The target is a four helix bundle protein from the Microgenomates group.

Target sequence: MDSEIKSYKDLKIWQLATELIIKSYRLLNTFPREEKFGIVSQAKDSVVSVAANIAESFGRYHFKDRLKFIYNSRGSLLETESHLIISEKLGFIKANNKSLYLEILLDIKILGIKINNYISSLSKTINHYKS

Starting minibinder sequence: DDDDDSDELIRLAIQVARAFVDGDRDEAARSFEKLLERLDKVPDNHDSTLDAVVEIFALAFQLFGGDPRARRRFEELERRVKR

Predicted complex (target, then binder):
């Protein structure tokens, strides 16, 4: 009962993904207005999908189904990273936002590690049933 | 060994955070790249260390935002981690 997972909201990876969304929106909202329906829209969609896929995995009973959505979350995390790195190369990240950009990159790295650990945990359960 | 790895990650994170606070952009960039490289090598059982790294950066970046509460919290964290 203690520290049991009763909802996707109790998962550390979901909590970190939510914080990543908030920070990413702060950064993306500073981009040129011309990008509102360009890279800003694409990056907002991908970062929201990180958390959405984690939440959707929690609604699945079978570990194979959960694992599918966790892989999708990892894919969306990498897509978000790619959009932000490209945005920096395009000059959309101004000097006063460089520290927020670096914080987001660090959060993405750490969340990726924690997602991989969660995948490993789920994969052990699947391999148990296959043996 | 694992304690040395955790200590090194924490010290590097503080080094990056301090460089940002001091406005030393070149040191911040260099130490940040080292931190990212070191994170790629983290063993699986370092979750609490990773959480500490996130907290250190969150406090340092709040300080860049001019939050006076973040300054006190960051300095308190440095004292608790010091050798």
């Amino acid at each position: 009962m203690d520290s049991e997972i009763k909802s996707y909201k109790d998962l550390k990876i979901w909590q970190l993904a939510t914080e990543l969304i908030i920070k990413s929106y702060r950064l993306l909202n500073t981009f040129p207005r011309e990008e509102k329906f360009g890279i800003v829209s694409q990056a907002k969609d991908s970062v929201v999908s990180v958390a959405a896929n984690i939440a959707e995995s929690f609604g699945r009973y079978h570990f194979k189904d959960r694992l599918k959505f966790i892989y999708n979350s990892r894919g969306s995390l990498l897509e978000t990273e790619s959009h932000l790195i490209i945005s920096e190369k395009l000059g959309f990240i101004k000097a006063n936002n460089k520290s927020l950009y670096l914080e987001i990159l660090l959060d993405i790295k750490i969340l990726g590690i924690k997602i991989n650990n969660y995948i490993s945990s789920l994969s052990k359960t699947i391999n148990h049933y296959k043996s | 060994d694992d304690d040395d790895d955790s200590d090194e990650l924490i010290r590097l994170a503080i080094q990056v955070a301090r460089a940002f606070v001091d406005g030393d952009r070149d040191e911040a960039a260099r130490s940040f790249e080292k931190l990212l490289e070191r994170l790629d090598k983290v063993p699986d059982n370092h979750d609490s260390t990773l959480d500490a790294v996130v907290e250190i950066f969150a406090l340092a970046f709040q300080l860049f935002g001019g939050d006076p509460r973040a300054r006190r919290r960051f300095e308190e964290l440095e004292r608790r981690v010091k050798r």

Every structure and outcome here is a computer prediction, with nothing measured in a lab.

Q: What does F32H, in the binder's second helix, do to the starting design?

A: It scores below the start and is dropped. The swap trades a nonpolar ring for a smaller, more polar one. Neither version can be placed reliably on the target, so contacts cannot explain the difference.

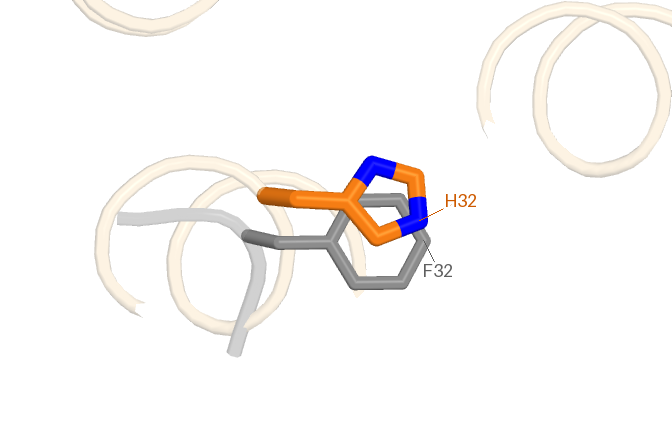
F32H with the old binder overlaid on the new pose, old side chain gray and new one orange; target residues, blue in close-ups, are too distant to appear here. In every panel, a dashed line is a polar contact in that particular model; the discussion ignores those that don't recur across predictions.

Q: What about D51A, which removes a negative charge from the binder's third helix?

A: The calculation disfavors it, and the starting sequence remains the working design. The binder's position is uncertain with either Asp51 or Ala51, so the result cannot be traced to a particular interaction.

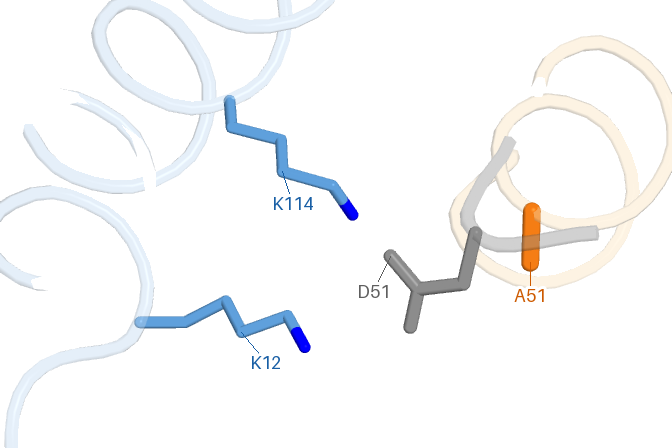
The binder's D51A swap, with target Lys12 and Lys114.

Q: How does G65D, farther along the third helix, fare?

A: It is predicted to be tolerated, with no real gain, and is not kept. Aspartate adds an acidic side chain where glycine has none, but the binder still finds no definite place on the target.

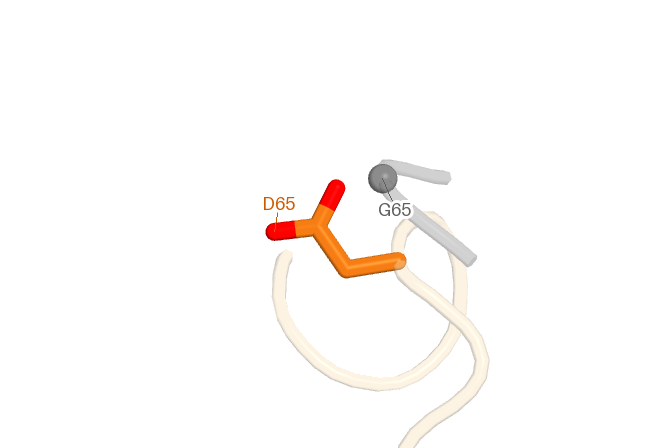
G65D on the binder, with no target residue near enough to draw.

Q: What happens with F61T, also in the third helix?

A: This swap is predicted to be advantageous and enters the working design. The binder now takes up a definite position, in which its Thr61 rests against target Glu103 and forms a hydrogen bond with it. A small side chain with a hydroxyl plausibly suits this acidic neighbor better than a bulky phenyl ring, which has no such hydrogen bond donor.

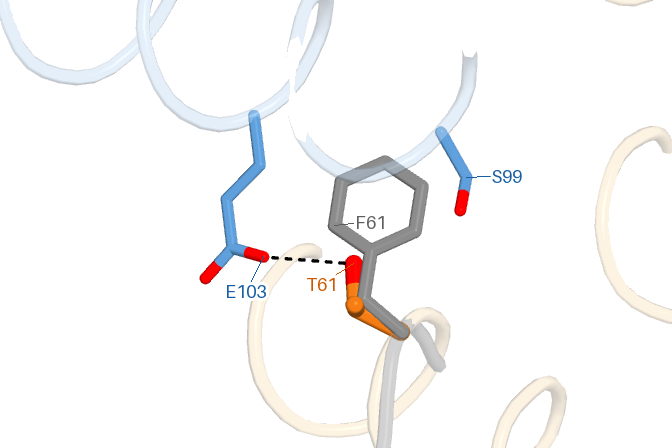
F61T on the binder, shown with Ser99 and Glu103 of the target.

Q: What comes of V54M, in the middle of the same helix?

A: It scores above the working design and is carried forward. Binder Val54 touches target Ile110, while Met54 keeps that contact and also reaches target Leu16. The longer, flexible side chain probably helps by covering more nonpolar surface, even though binder Thr61 stops packing against target Glu103.

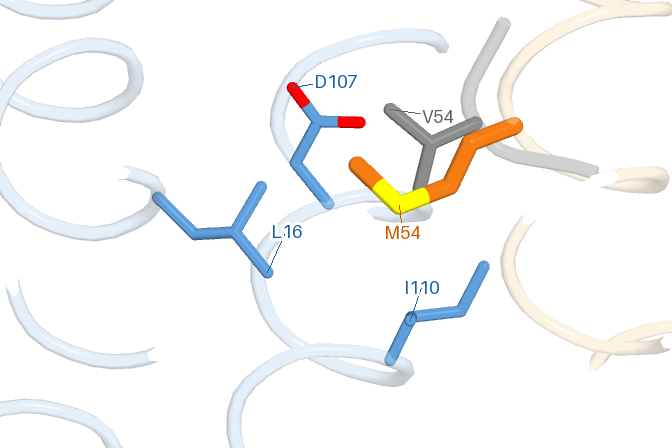
The V54M swap among target residues Leu16, Asp107 and Ile110.

Q: How does the design respond to F20N, in the binder's first helix?

A: The swap is predicted to be severely damaging, so Phe20 stays. Its ring lies against target Ser99, and with Asn20 the binder as a whole can no longer be placed with confidence. Asparagine is strongly polar and a poor helix former, so it may unsettle local packing, beyond the loss of that contact.

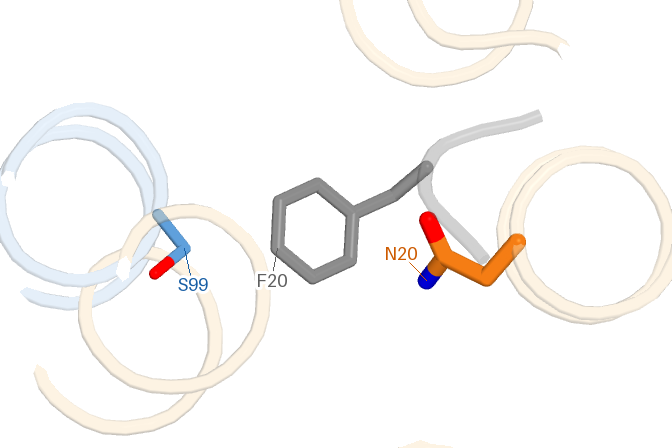
F20N with target Ser99, the variant overlaid on the earlier design's pose.

Q: And L39F, in the second helix?

A: It scores far below the working design and is discarded. Binder Leu39 nestles against target Lys109 and Ile113, whereas the Phe39 variant has no dependable position. Both residues are hydrophobic, which suggests a problem of shape: a broad, rigid ring may not fit where branched leucine does.

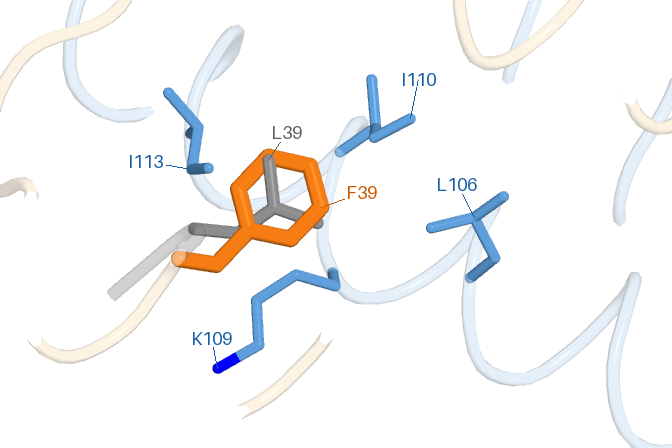
L39F on the binder, with target Leu106, Lys109, Ile110 and Ile113.

Q: What is the effect of L36M, about a turn earlier in that helix?

A: It is predicted to improve binding, and Met36 joins the working design. Binder Leu36 contacts target Lys109; methionine holds on to that partner and adds target Leu106. Its unbranched chain seems able to extend toward the leucine while keeping the position nonpolar.

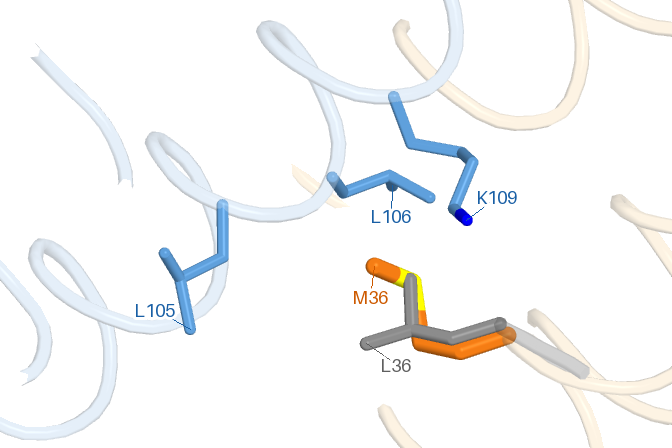
The L36M swap beside Leu105, Leu106 and Lys109 of the target.

Q: What does F32H do now that the binder carries Thr61, Met54 and Met36?

A: The calculation strongly disfavors it, and Phe32 is retained. In the working design this ring sits against target Leu102 and Leu105. His32 makes no lasting contact with the target, and the binder adopts a different pose. A polar imidazole is likely a poor partner for this leucine patch.

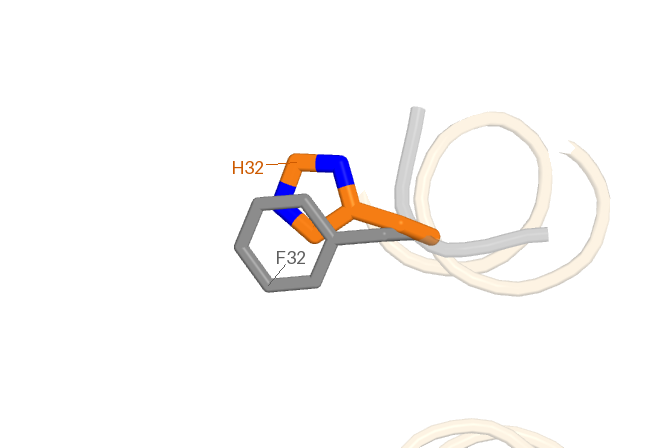
F32H with the old binder superimposed on the new pose and no target residue within drawing range.

Q: How does L50E, early in the third helix, turn out?

A: It is predicted to impair binding and is left out. Binder Leu50 leans on target Ile110. Glu50 still does so and adds a salt bridge to target Lys114, while binder Asp51 gains one to target Lys12. The contacts alone do not explain the decline. Possibly the cost of drawing a charge out of water next to isoleucine outweighs the new ion pairs.

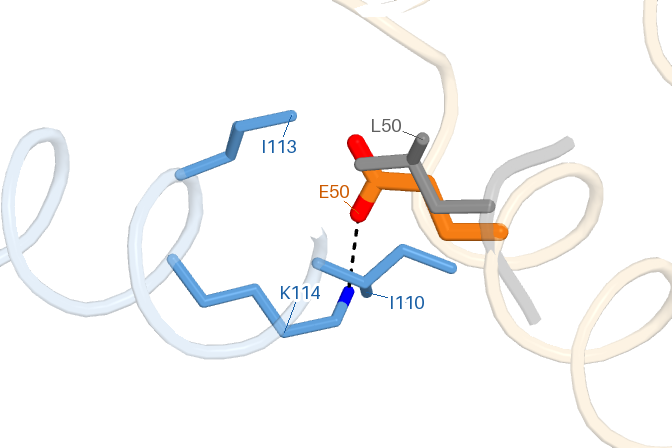
L50E on the binder, with target Ile110, Ile113 and Lys114.

Q: What follows from F57I, in the third helix?

A: This step is favored by the calculation, and Ile57 is adopted. Old and new side chains both meet target Glu103 and Leu106, but elsewhere binder Leu39 picks up a contact with target Ile110. One reading is that the more compact isoleucine lets the neighboring helix settle closer to the target.

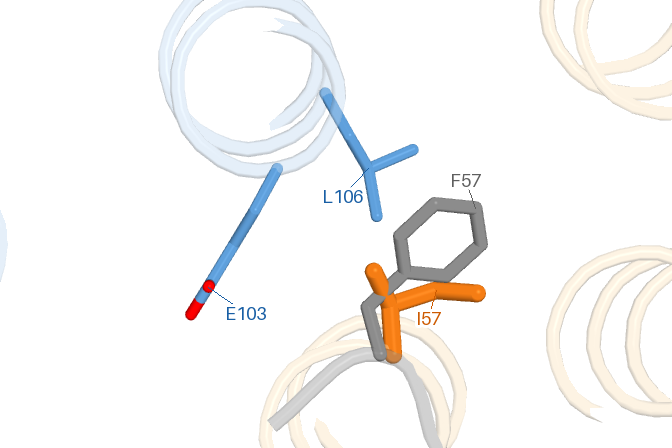
The F57I swap with target residues Glu103 and Leu106.

Q: What about V53W, one turn back?

A: It is predicted to be highly damaging, and the working design keeps Val53. The valine tucks against target Leu106 and Ile110; with tryptophan, the binder's placement becomes uncertain. The large indole probably cannot fit in a space that suits a small, branched side chain.

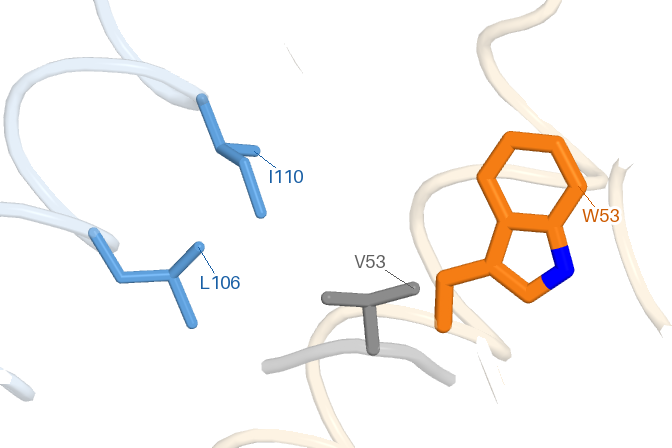
V53W with target Leu106 and Ile110, the variant superimposed on the earlier design's pose.

Q: Back in the first helix, how does F20T fare?

A: It scores about level with the working design, so Phe20 remains. That ring now contacts target Ser99 and Leu102, while Thr20 only grazes Ser99. Binder Thr61 gains a contact with target Ser99, and binder Leu39 loses its contact with target Ile110.

The ring therefore appears dispensable here. Threonine's methyl group may preserve some packing that asparagine cannot, although the two swaps are made in different working designs, which limits the comparison.

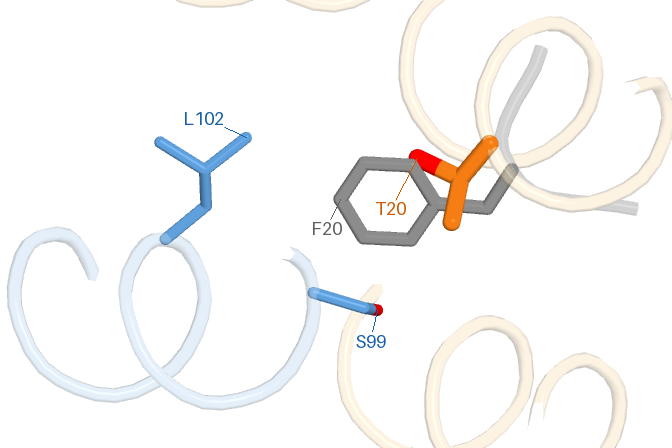
F20T on the binder, alongside target Ser99 and Leu102.

Q: What happens when H46M, in a binder loop, is combined with F64V, in the third helix?

A: The pair is predicted to be advantageous, and both swaps are kept. Neither His46 nor Met46 engages the target consistently. Binder Phe64 rests on target Ser99, which the smaller Val64 merely brushes. These contacts do not account for the gain, and since neither swap is tried alone, neither can take the credit.

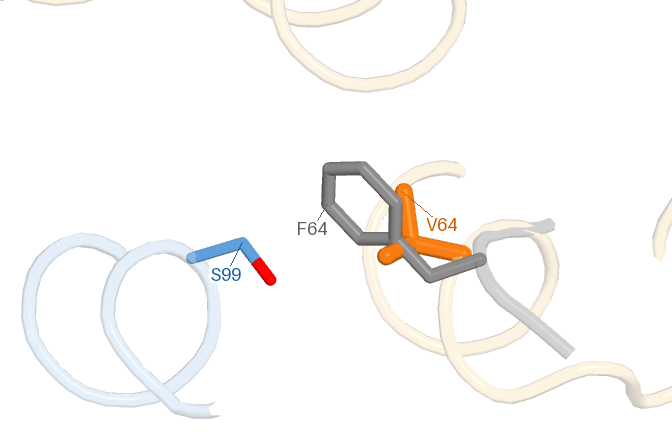
The binder's F64V swap with target Ser99.

Q: With Ile57, Met46 and Val64 in place, what is the result of F32H?

A: The variant scores far below the working design and is set aside. Binder Phe32 now lies against target Leu106 as well as Leu102 and Leu105. Histidine holds none of these steadily, and the binder sits differently, again suggesting that the leucines need a nonpolar partner.

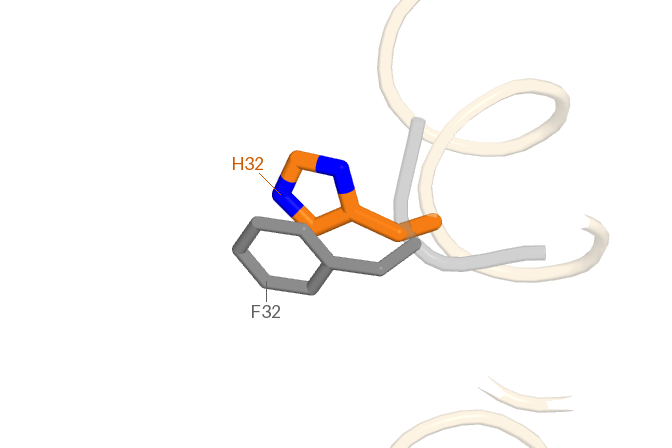
F32H, with the old binder aligned to the new pose and no target residue close enough to show.

Q: And if F32H comes together with A58S, in the third helix?

A: The combination is predicted to impair binding greatly, and neither swap is kept. Binder Phe32's contacts with target Leu102, Leu105 and Leu106 disappear, as does binder Ala58's light touch on target Lys23 and Glu103. Neither new polar residue finds a stable partner, and the pose changes. F32H alone causes a large drop in this same design, so it could explain the result; the effect of A58S itself is unknown.

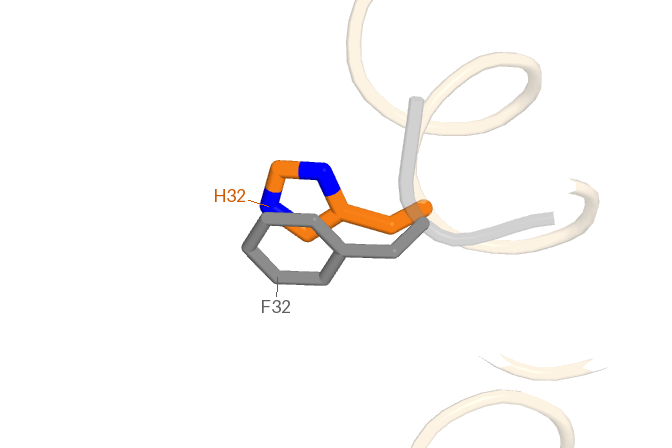
F32H from the paired swap, with the old binder overlaid on the new pose and no target residue near enough to include.

Q: Which design comes out best overall?

A: It is the one carrying F61T, V54M, L36M, F57I, H46M and F64V. It scores far above the start, and its interface is predicted with confidence.

Final sequence: DDDDDSDELIRLAIQVARAFVDGDRDEAARSFEKLMERLDKVPDNMDSTLDAVMEIIALATQLVGGDPRARRRFEELERRVKR

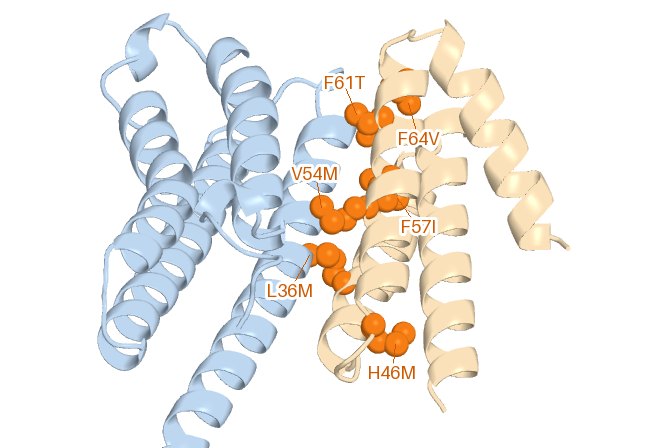
The whole final complex, with the target pale blue, the binder pale orange and side chains that differ from the start as orange spheres.

Q: What does this target want from a binder?

A: The predictions favor a nonpolar face, built from the binder's second and third helices, laid along target Leu102, Leu105, Leu106, Ile110 and Ile113. On the second helix, aromatic Phe32 covers the leucines, Leu35 and flexible Met36 meet target Leu106, and Leu39 spans target Lys109, Ile110 and Ile113. Binder Val42, in the following loop, also touches Ile113. On the third helix, Leu50, small Val53 and compact Ile57 supply aliphatic packing around target Leu106 and Ile110, while the longer Met54 reaches target Leu16, Asp107 and Ile110.

Around that face, the favored design pairs polar groups. Binder Thr61 hydrogen bonds to target Glu103 and touches target Leu100, binder Asp40 forms a salt bridge with target Lys109, and binder Asp47 and Asp51 do so with target Lys114. Binder position 20, by target Ser99, accepts phenylalanine or threonine.

In the binder, the predictions argue against asparagine at 20, histidine at 32 and large rings at 39 or 53, and against glutamate at 50 even though it brings salt bridges. They favor nonpolar side chains sized to fit the hydrophobic strip, with hydrogen bonds and charges kept to its edges.